Engineer: The starting design is a nanobody against a phage tail tape measure protein from Hyphomicrobiales, possibly a single domain of it.

Target: MAFSFDINGTVNALVSAIQKQAKQGWTTISTLVAQQAKMMAQQAAWIAESSVAGALKNDAVLQHLFVDQLADSVRNLAADIAALTILTIEKVWNAAVNVLWTAINKVLSSASMGILALPAL

Starting binder: QVQLQESGGGLVQPGGSLRLSCAASGFTFSNATIGWVRQAPGEGREWVSAIDGVGDVTYYADSVKGRFTIARDNVKNTLYLLMDSLKSDDTAVYYCARIKYGSLLSVESVDYWGQGTQVTVSS

Structure prediction before any mutation:
Amino acid sequence: MAFSFDINGTVNALVSAIQKQAKQGWTTISTLVAQQAKMMAQQAAWIAESSVAGALKNDAVLQHLFVDQLADSVRNLAADIAALTILTIEKVWNAAVNVLWTAINKVLSSASMGILALPAL
Amino acid sequence: QVQLQESGGGLVQPGGSLRLSCAASGFTFSNATIGWVRQAPGEGREWVSAIDGVGDVTYYADSVKGRFTIARDNVKNTLYLLMDSLKSDDTAVYYCARIKYGSLLSVESVDYWGQGTQVTVSS
Repeated sequence: MAFSFDINGTVNALVSAIQKQAKQGWTTISTLVAQQAKMMAQQAAWIAESSVAGALKNDAVLQHLFVDQLADSVRNLAADIAALTILTIEKVWNAAVNVLWTAINKVLSSASMGILALPAL
Repeated sequence: QVQLQESGGGLVQPGGSLRLSCAASGFTFSNATIGWVRQAPGEGREWVSAIDGVGDVTYYADSVKGRFTIARDNVKNTLYLLMDSLKSDDTAVYYCARIKYGSLLSVESVDYWGQGTQVTVSS
């Protein structure tokens, strides 16, 4: 009965967090956000579960690499949204990182693996 | 300049309680993952508890679960550790510590340490 990552809940939380910021601009970015939220939630799930009981357990260098890749995915999404709407990169970054890192850290904390610190933009 | 200033340590009898505080300045407190590391006499440093920047996720060492509570106040830029049911094994210097952004919690990932506050549990 291992604690597992809630992919669907994370996708919904990502979409909701960005939609709340976007307001009038939402229809312009809704397809981009839906696709990227699925991809990023899957990346986060793999990082969290593999850190507990998989390829990343006891390999901090490799774990950091995949954490950086997820952070880069968020940066790329934030840049794309900022180019298409009046939202700033920082607003999109904060919304998405908070959702993704909270979801990862629920798994890590439940497995007594500690906490993964938020990335810098 | 990053500063972490602990207070609230002292001498207490077994079963007693203490509240530690850590006043933080020189960085965006609400984005930081921060917590408490302790060092008992003759021992290495160990993480006691940590809390993420959003405040929803906490870590506790098994030895303190159910007895210690971590909290943060992002308005006052202050981290707290409420210690209940203290035992002699809890005697240590307690450090407020911030970990490097993007890093997993470890002693090696601490980028700023406070000066420490002594907690002594003695009958």

How does it sit?

Analyst: Every structure and outcome here is computed, with no experimental measurement behind it. Numbering is sequential along each chain, without an antibody scheme.

The binder's CDR3 lies along a target loop, making backbone-to-backbone hydrogen bonds: G102 with target A117 and L118, S103 with target A117, and L105 with target I115. Binder I99, Y101 and L104 rest against that loop, as do T33 in CDR1 and Y59 in CDR2. Also in CDR2, V54 meets target N98, while V57 and T58 reach a target helix at N105 and S109. This design is our first template.

Engineer: Would V54→G tighten or loosen the grip on the target?

Analyst: Loosen it, by prediction. The valine touches target N98, whereas glycine has no side chain and makes no lasting contact. That loss may be the cost in this template, so V54 stays.

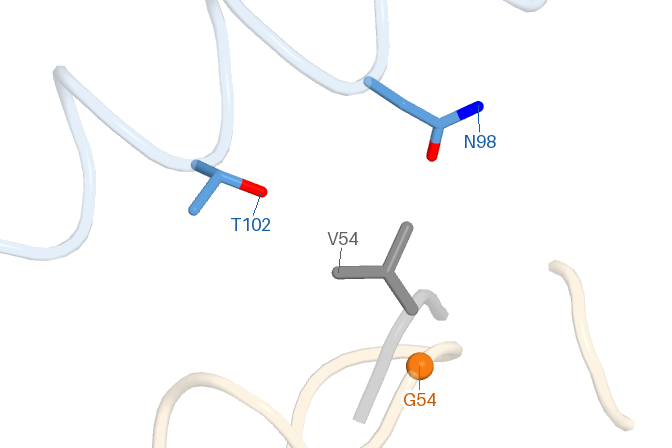
Binder V54→G, with the old side chain gray, the new residue orange, and target N98 and T102 blue. These views use one predicted model apiece and draw its polar contacts as dashes; some don't hold up in repeat predictions, and the text doesn't count them.

Engineer: Is binding increased, decreased or unchanged by T58→Y?

Analyst: Predicted binding is greatly decreased. Binder T58 hydrogen-bonds through its backbone to target S109, and the tyrosine variant has no reliable pose. The ring may be too bulky for this part of CDR2. The template stands.

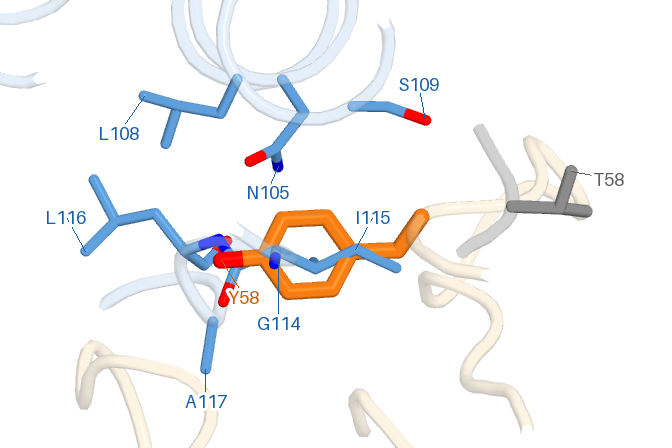
Binder T58→Y, laid onto the template's pose near target N105, S109 and I115.

Engineer: Does the A50→I variant bind more tightly than the template?

Analyst: No; modelled binding is far weaker. A50 in CDR2 only grazes target I115, and with isoleucine no convincing complex emerges. There may be no room for a larger, branched side chain, and alanine remains.

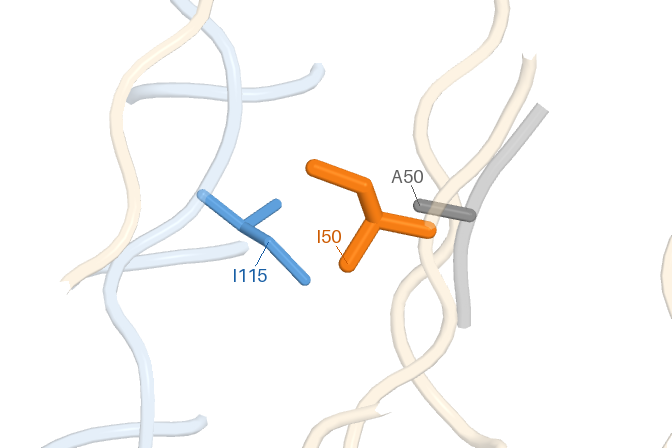
Binder A50→I beside target I115.

Engineer: Does L104→M give the target a stronger partner?

Analyst: Yes, a stronger one is predicted. In CDR3, leucine contacts target L116; methionine keeps that and adds target Q63, L108 and I115. Its longer, flexible side chain probably lets it settle between the loop and the helices. This variant becomes the template.

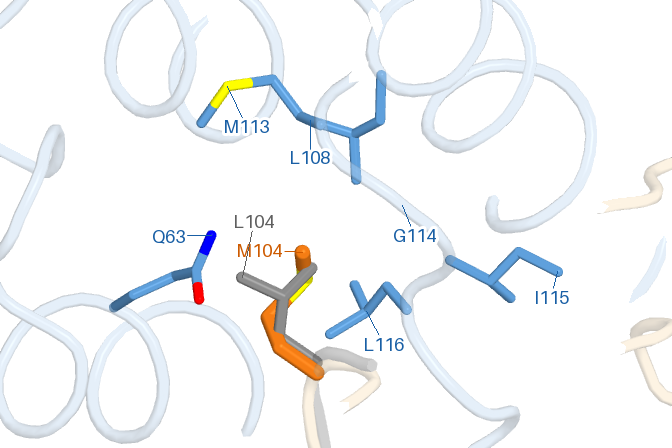
Binder L104→M among target Q63, L108, I115 and L116.

Engineer: What would you expect from T33→Y together with L105→Y?

Analyst: Expect much weaker binding. Binder T33 lies against target A117, and binder L105 bonds to the backbone of target I115. With both tyrosines, the binder cannot be placed reliably. Either ring might crowd the loop, and neither is kept.

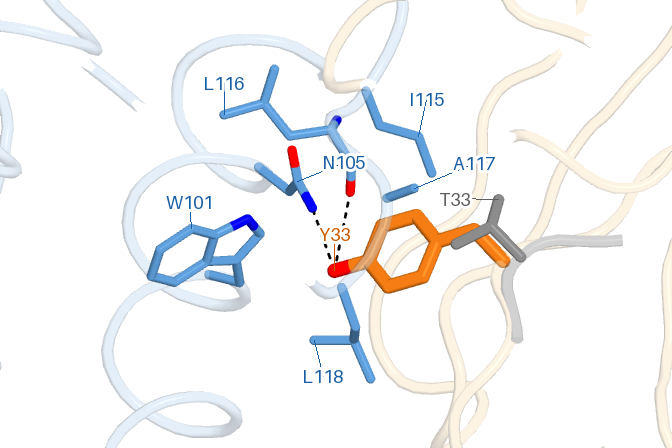
Binder T33→Y near target I115, A117 and L118.

Engineer: Is binding gained or reduced with T33→I?

Analyst: Sharply reduced, in the prediction. Isoleucine retains target A117 and adds I115, and binder K65 gains a hydrogen bond to target S112. However, binder V54 loses target N98, and binder Y101 loses target L118 and P119. The larger side chain may shift the binder at its neighbours' expense, so T33 stays.

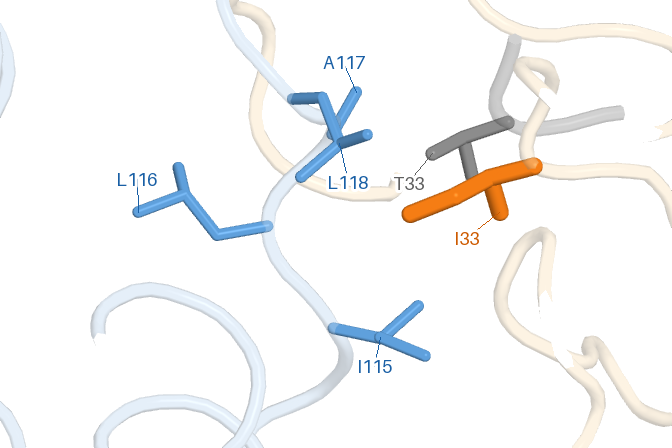
Binder T33→I beside target residues I115 through L118.

Engineer: Would T58→I tighten or loosen the grip?

Analyst: Loosen it considerably, as modelled. In this template, binder T58 only brushes target S109 and I115, yet isoleucine leaves no dependable pose. Such light contacts don't explain the drop. Threonine is retained.

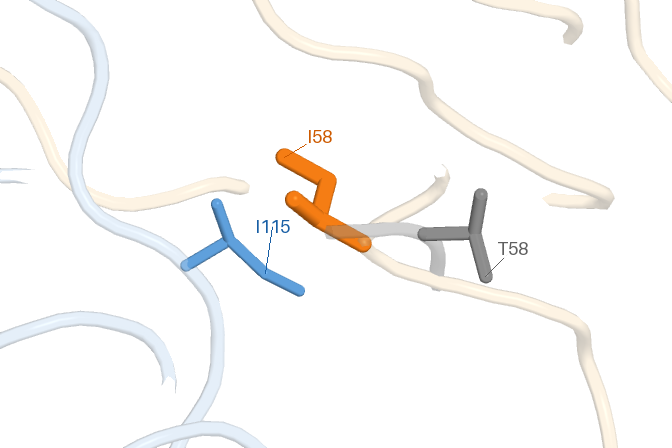
Binder T58→I near target I115.

Engineer: How would you classify the effect of G102→T on binding?

Analyst: As a large predicted decrease. Binder G102 pairs with the backbone of target A117 and L118, and the threonine variant finds no clear placement. So close an approach may need glycine's small size or backbone freedom. The template is unchanged.

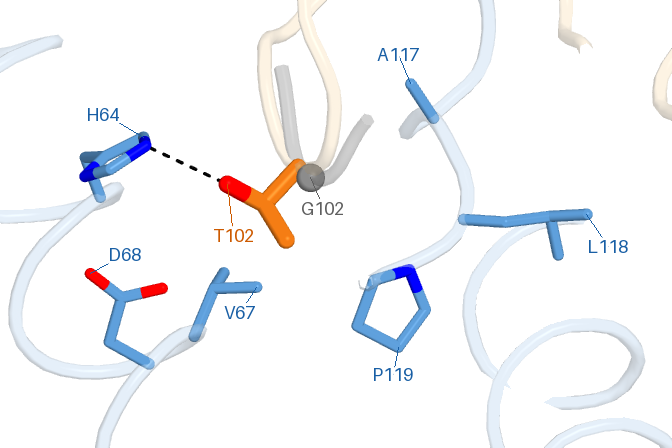
Binder G102→T near target H64, V67, A117 and L118.

Engineer: Does N31→Y bind more tightly than the template?

Analyst: Yes, it is predicted to. N31 in CDR1 scarcely reaches target L118. Tyrosine lies against L118 and hydrogen-bonds to target W93 and the backbone of P119, its ring apparently bridging the gap and positioning the hydroxyl. Binder D52 and M104 gain contacts with target I115 and M113 respectively, while binder Y101 loses target L118. The template now carries Y31 and M104.

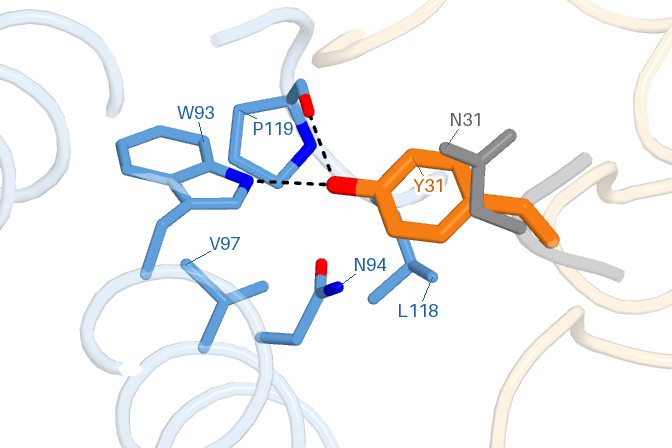
Binder N31→Y beside target W93, L118 and P119.

Engineer: What should I expect from Y31→F with V57→Y?

Analyst: Expect weaker binding. Phenylalanine loses both hydrogen bonds and only skims target N94 and L118. In CDR2, valine touches target N105, whereas tyrosine spreads over T102, N105, K106 and S109 on the target helix and bonds to T102's backbone. Binder Y59 also loses target G114. The wider helix contact seems not to cover the losses, so the pair is dropped.

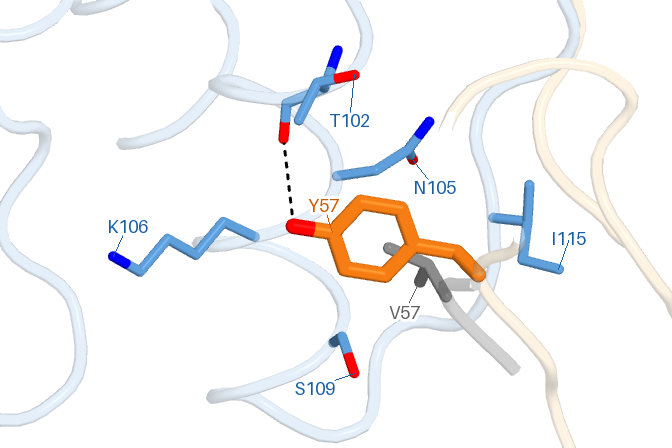
Binder V57→Y beside target T102, N105, K106 and S109.

Engineer: Is binding gained or reduced with Y31→F and M104→S?

Analyst: Computed binding is heavily reduced, with no trustworthy pose. Phenylalanine lacks the hydroxyl for bonding to target W93 and P119, and serine is probably too short and polar to replace methionine against target Q63, L108 and the loop. Their effects aren't separated here, and neither goes forward.

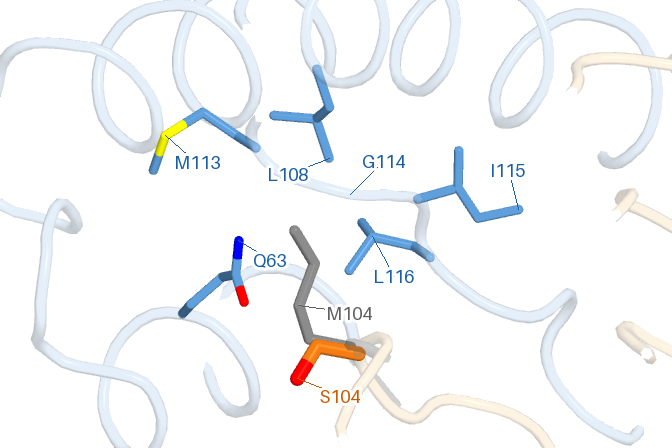
Binder M104→S near target Q63, L108, M113 and L116.

Engineer: Would G102→Q plus M104→Q tighten or loosen the grip?

Analyst: Loosen it greatly, by prediction. Binder G102 makes backbone hydrogen bonds to target H64, A117 and L118, while binder M104 sits among mostly nonpolar residues. The variant has no settled pose. Crowding at the first position or polarity at the second could be responsible. The template holds.

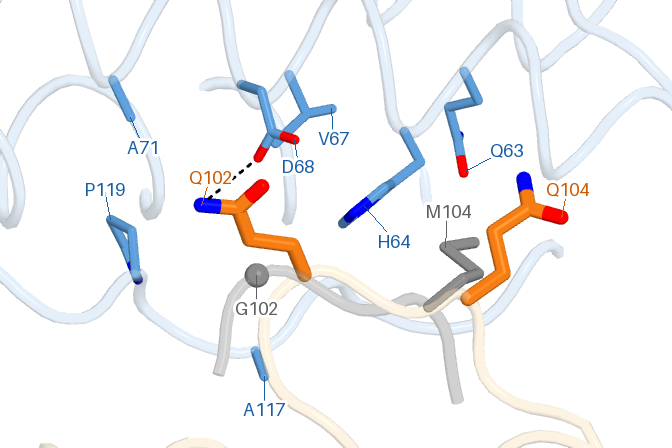
Binder G102→Q and M104→Q near target Q63, H64, A117 and P119.

Engineer: On the current template, is binding increased, decreased or unchanged by V54→G?

Analyst: About unchanged, as computed. Glycine gives up valine's contacts with target N98 and L118, and binder D52 loses target I115, but the backbone of binder T58 gains a hydrogen bond to target S109. This mutation hurts the starting design, so perhaps Y31 and M104 make the valine dispensable. With no gain, V54 stays.

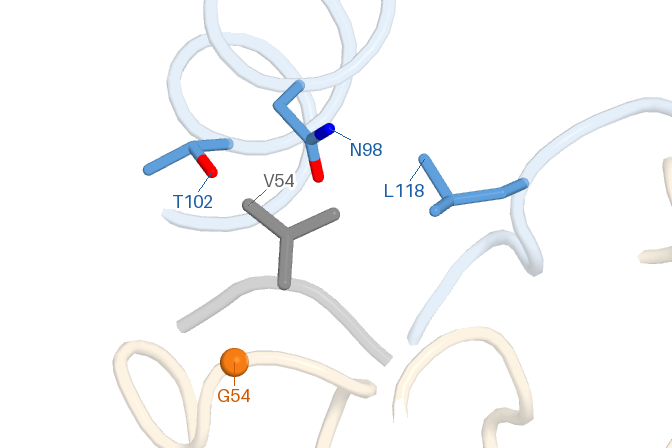
Binder V54→G near target N98, T102 and L118.

Engineer: Does the variant with V54→D and G102→T bind more tightly?

Analyst: No; predicted binding is far weaker, without a credible pose. Aspartate puts a charge where valine meets target N98 and L118, and threonine adds bulk where glycine bonds to the loop. G102→T alone is very damaging on an earlier template, so this says little about aspartate. Both are discarded.

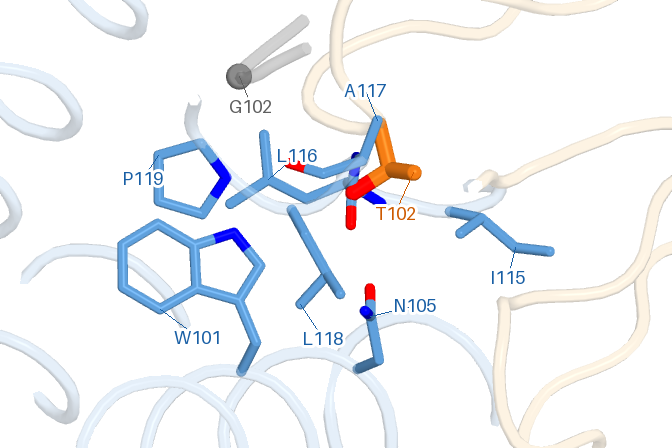
Binder G102→T, laid onto the template's pose near target A117, L118 and P119.

Engineer: Does Y31→F alone give the target a stronger partner?

Analyst: No, a much weaker one in the model. The hydrogen bonds to target W93 and P119 vanish, and the ring merely grazes N94 and L118. Binder Y101 regains target L118, while binder M104 loses target M113. Only the hydroxyl is removed, which suggests it anchors the ring. The milder drop alongside V57→Y hints that this second mutation partly compensates. Y31 stays.

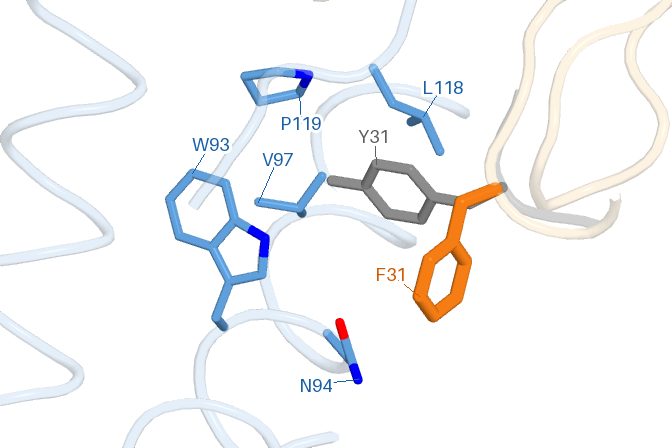
Binder Y31→F near target W93, N94, L118 and P119.

Engineer: What would you expect from V54→G combined with Y59→L?

Analyst: Expect stronger binding, probably. Glycine again gives up target N98 and L118. In CDR2, leucine keeps tyrosine's contacts with target G114 and I115 and adds S109. Binder D56 and V57 gain target T102 and K106 respectively, while binder D52 loses target I115 and binder M104 loses target M113.

Since V54→G alone is neutral on this template, leucine likely supplies the gain, at least alongside G54. Its smaller side chain may let CDR2 sit closer to the helix. Both mutations enter the template.

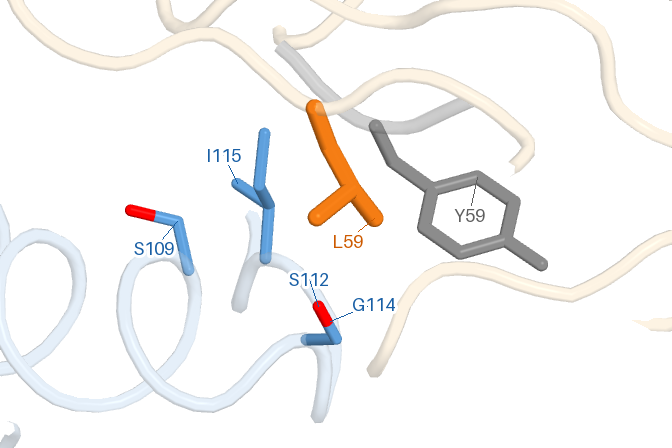
Binder Y59→L beside target S109, S112, G114 and I115.

Engineer: Is binding gained or reduced with Y31→N and L59→Y?

Analyst: Greatly reduced, by prediction. Asparagine loses the hydrogen bonds to target W93 and P119 and only brushes N94 and L118. Tyrosine keeps target G114 and I115 but loses S109. Binder V57 loses target K106, though binder T58 regains its backbone bond to target S109. Both reversions plausibly contribute, and neither is adopted.

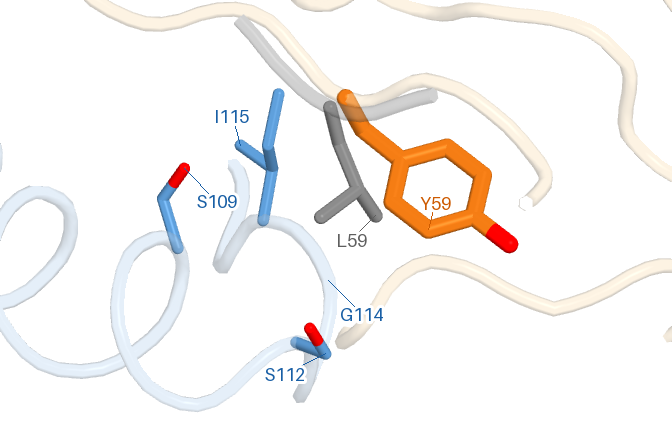
Binder L59→Y beside target S109, S112, G114 and I115.

Engineer: Would S103→F tighten or loosen the grip?

Analyst: Loosen it severely, as modelled. S103 in CDR3 bonds backbone to backbone with target A117, and phenylalanine leaves the binder without a reliable placement. A large ring may keep the two backbones from lining up. Serine stays.

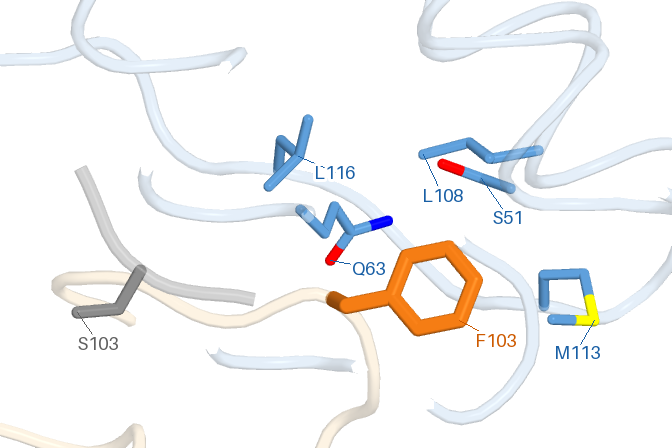
Binder S103→F, laid onto the template's pose near target Q63, L108, M113 and L116.

Engineer: Which design is best overall?

Analyst: The one carrying N31→Y, V54→G, Y59→L and L104→M. It is predicted to bind far better than the start, with a confidently modelled interface.

Final binder: QVQLQESGGGLVQPGGSLRLSCAASGFTFSYATIGWVRQAPGEGREWVSAIDGGGDVTLYADSVKGRFTIARDNVKNTLYLLMDSLKSDDTAVYYCARIKYGSMLSVESVDYWGQGTQVTVSS

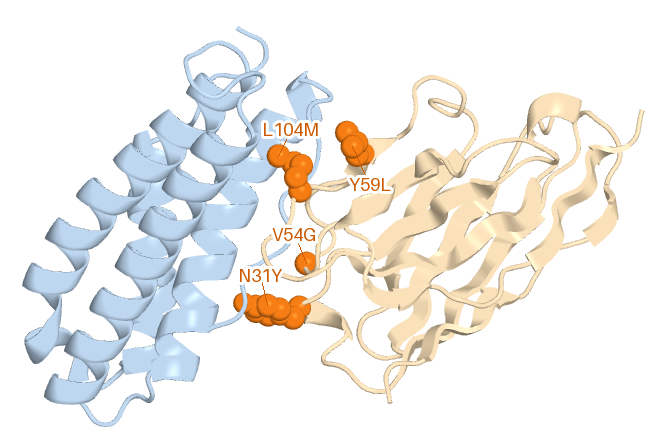
The whole final complex, with the target pale blue, the binder pale orange, and side chains that differ from the start as orange spheres.

Engineer: What does this target want from a binder?

Analyst: The predictions favor backbone pairing between binder G102, S103 and L105 and the target loop from I115 to L118, with glycine at 102 and a small residue at 103. Around that core, they favor tyrosine at binder 31, with its hydroxyl reaching target W93 and P119, and flexible, nonpolar methionine at binder 104, against target L108 and the loop. Leucine at binder 59 spans target S109, G114 and I115, though its benefit is seen only together with G54.

They disfavor removing the hydroxyl at binder 31 or adding bulk at binder T33, A50, T58, G102 or S103. Even where those residues touch the target only lightly, the predictions favor keeping them small.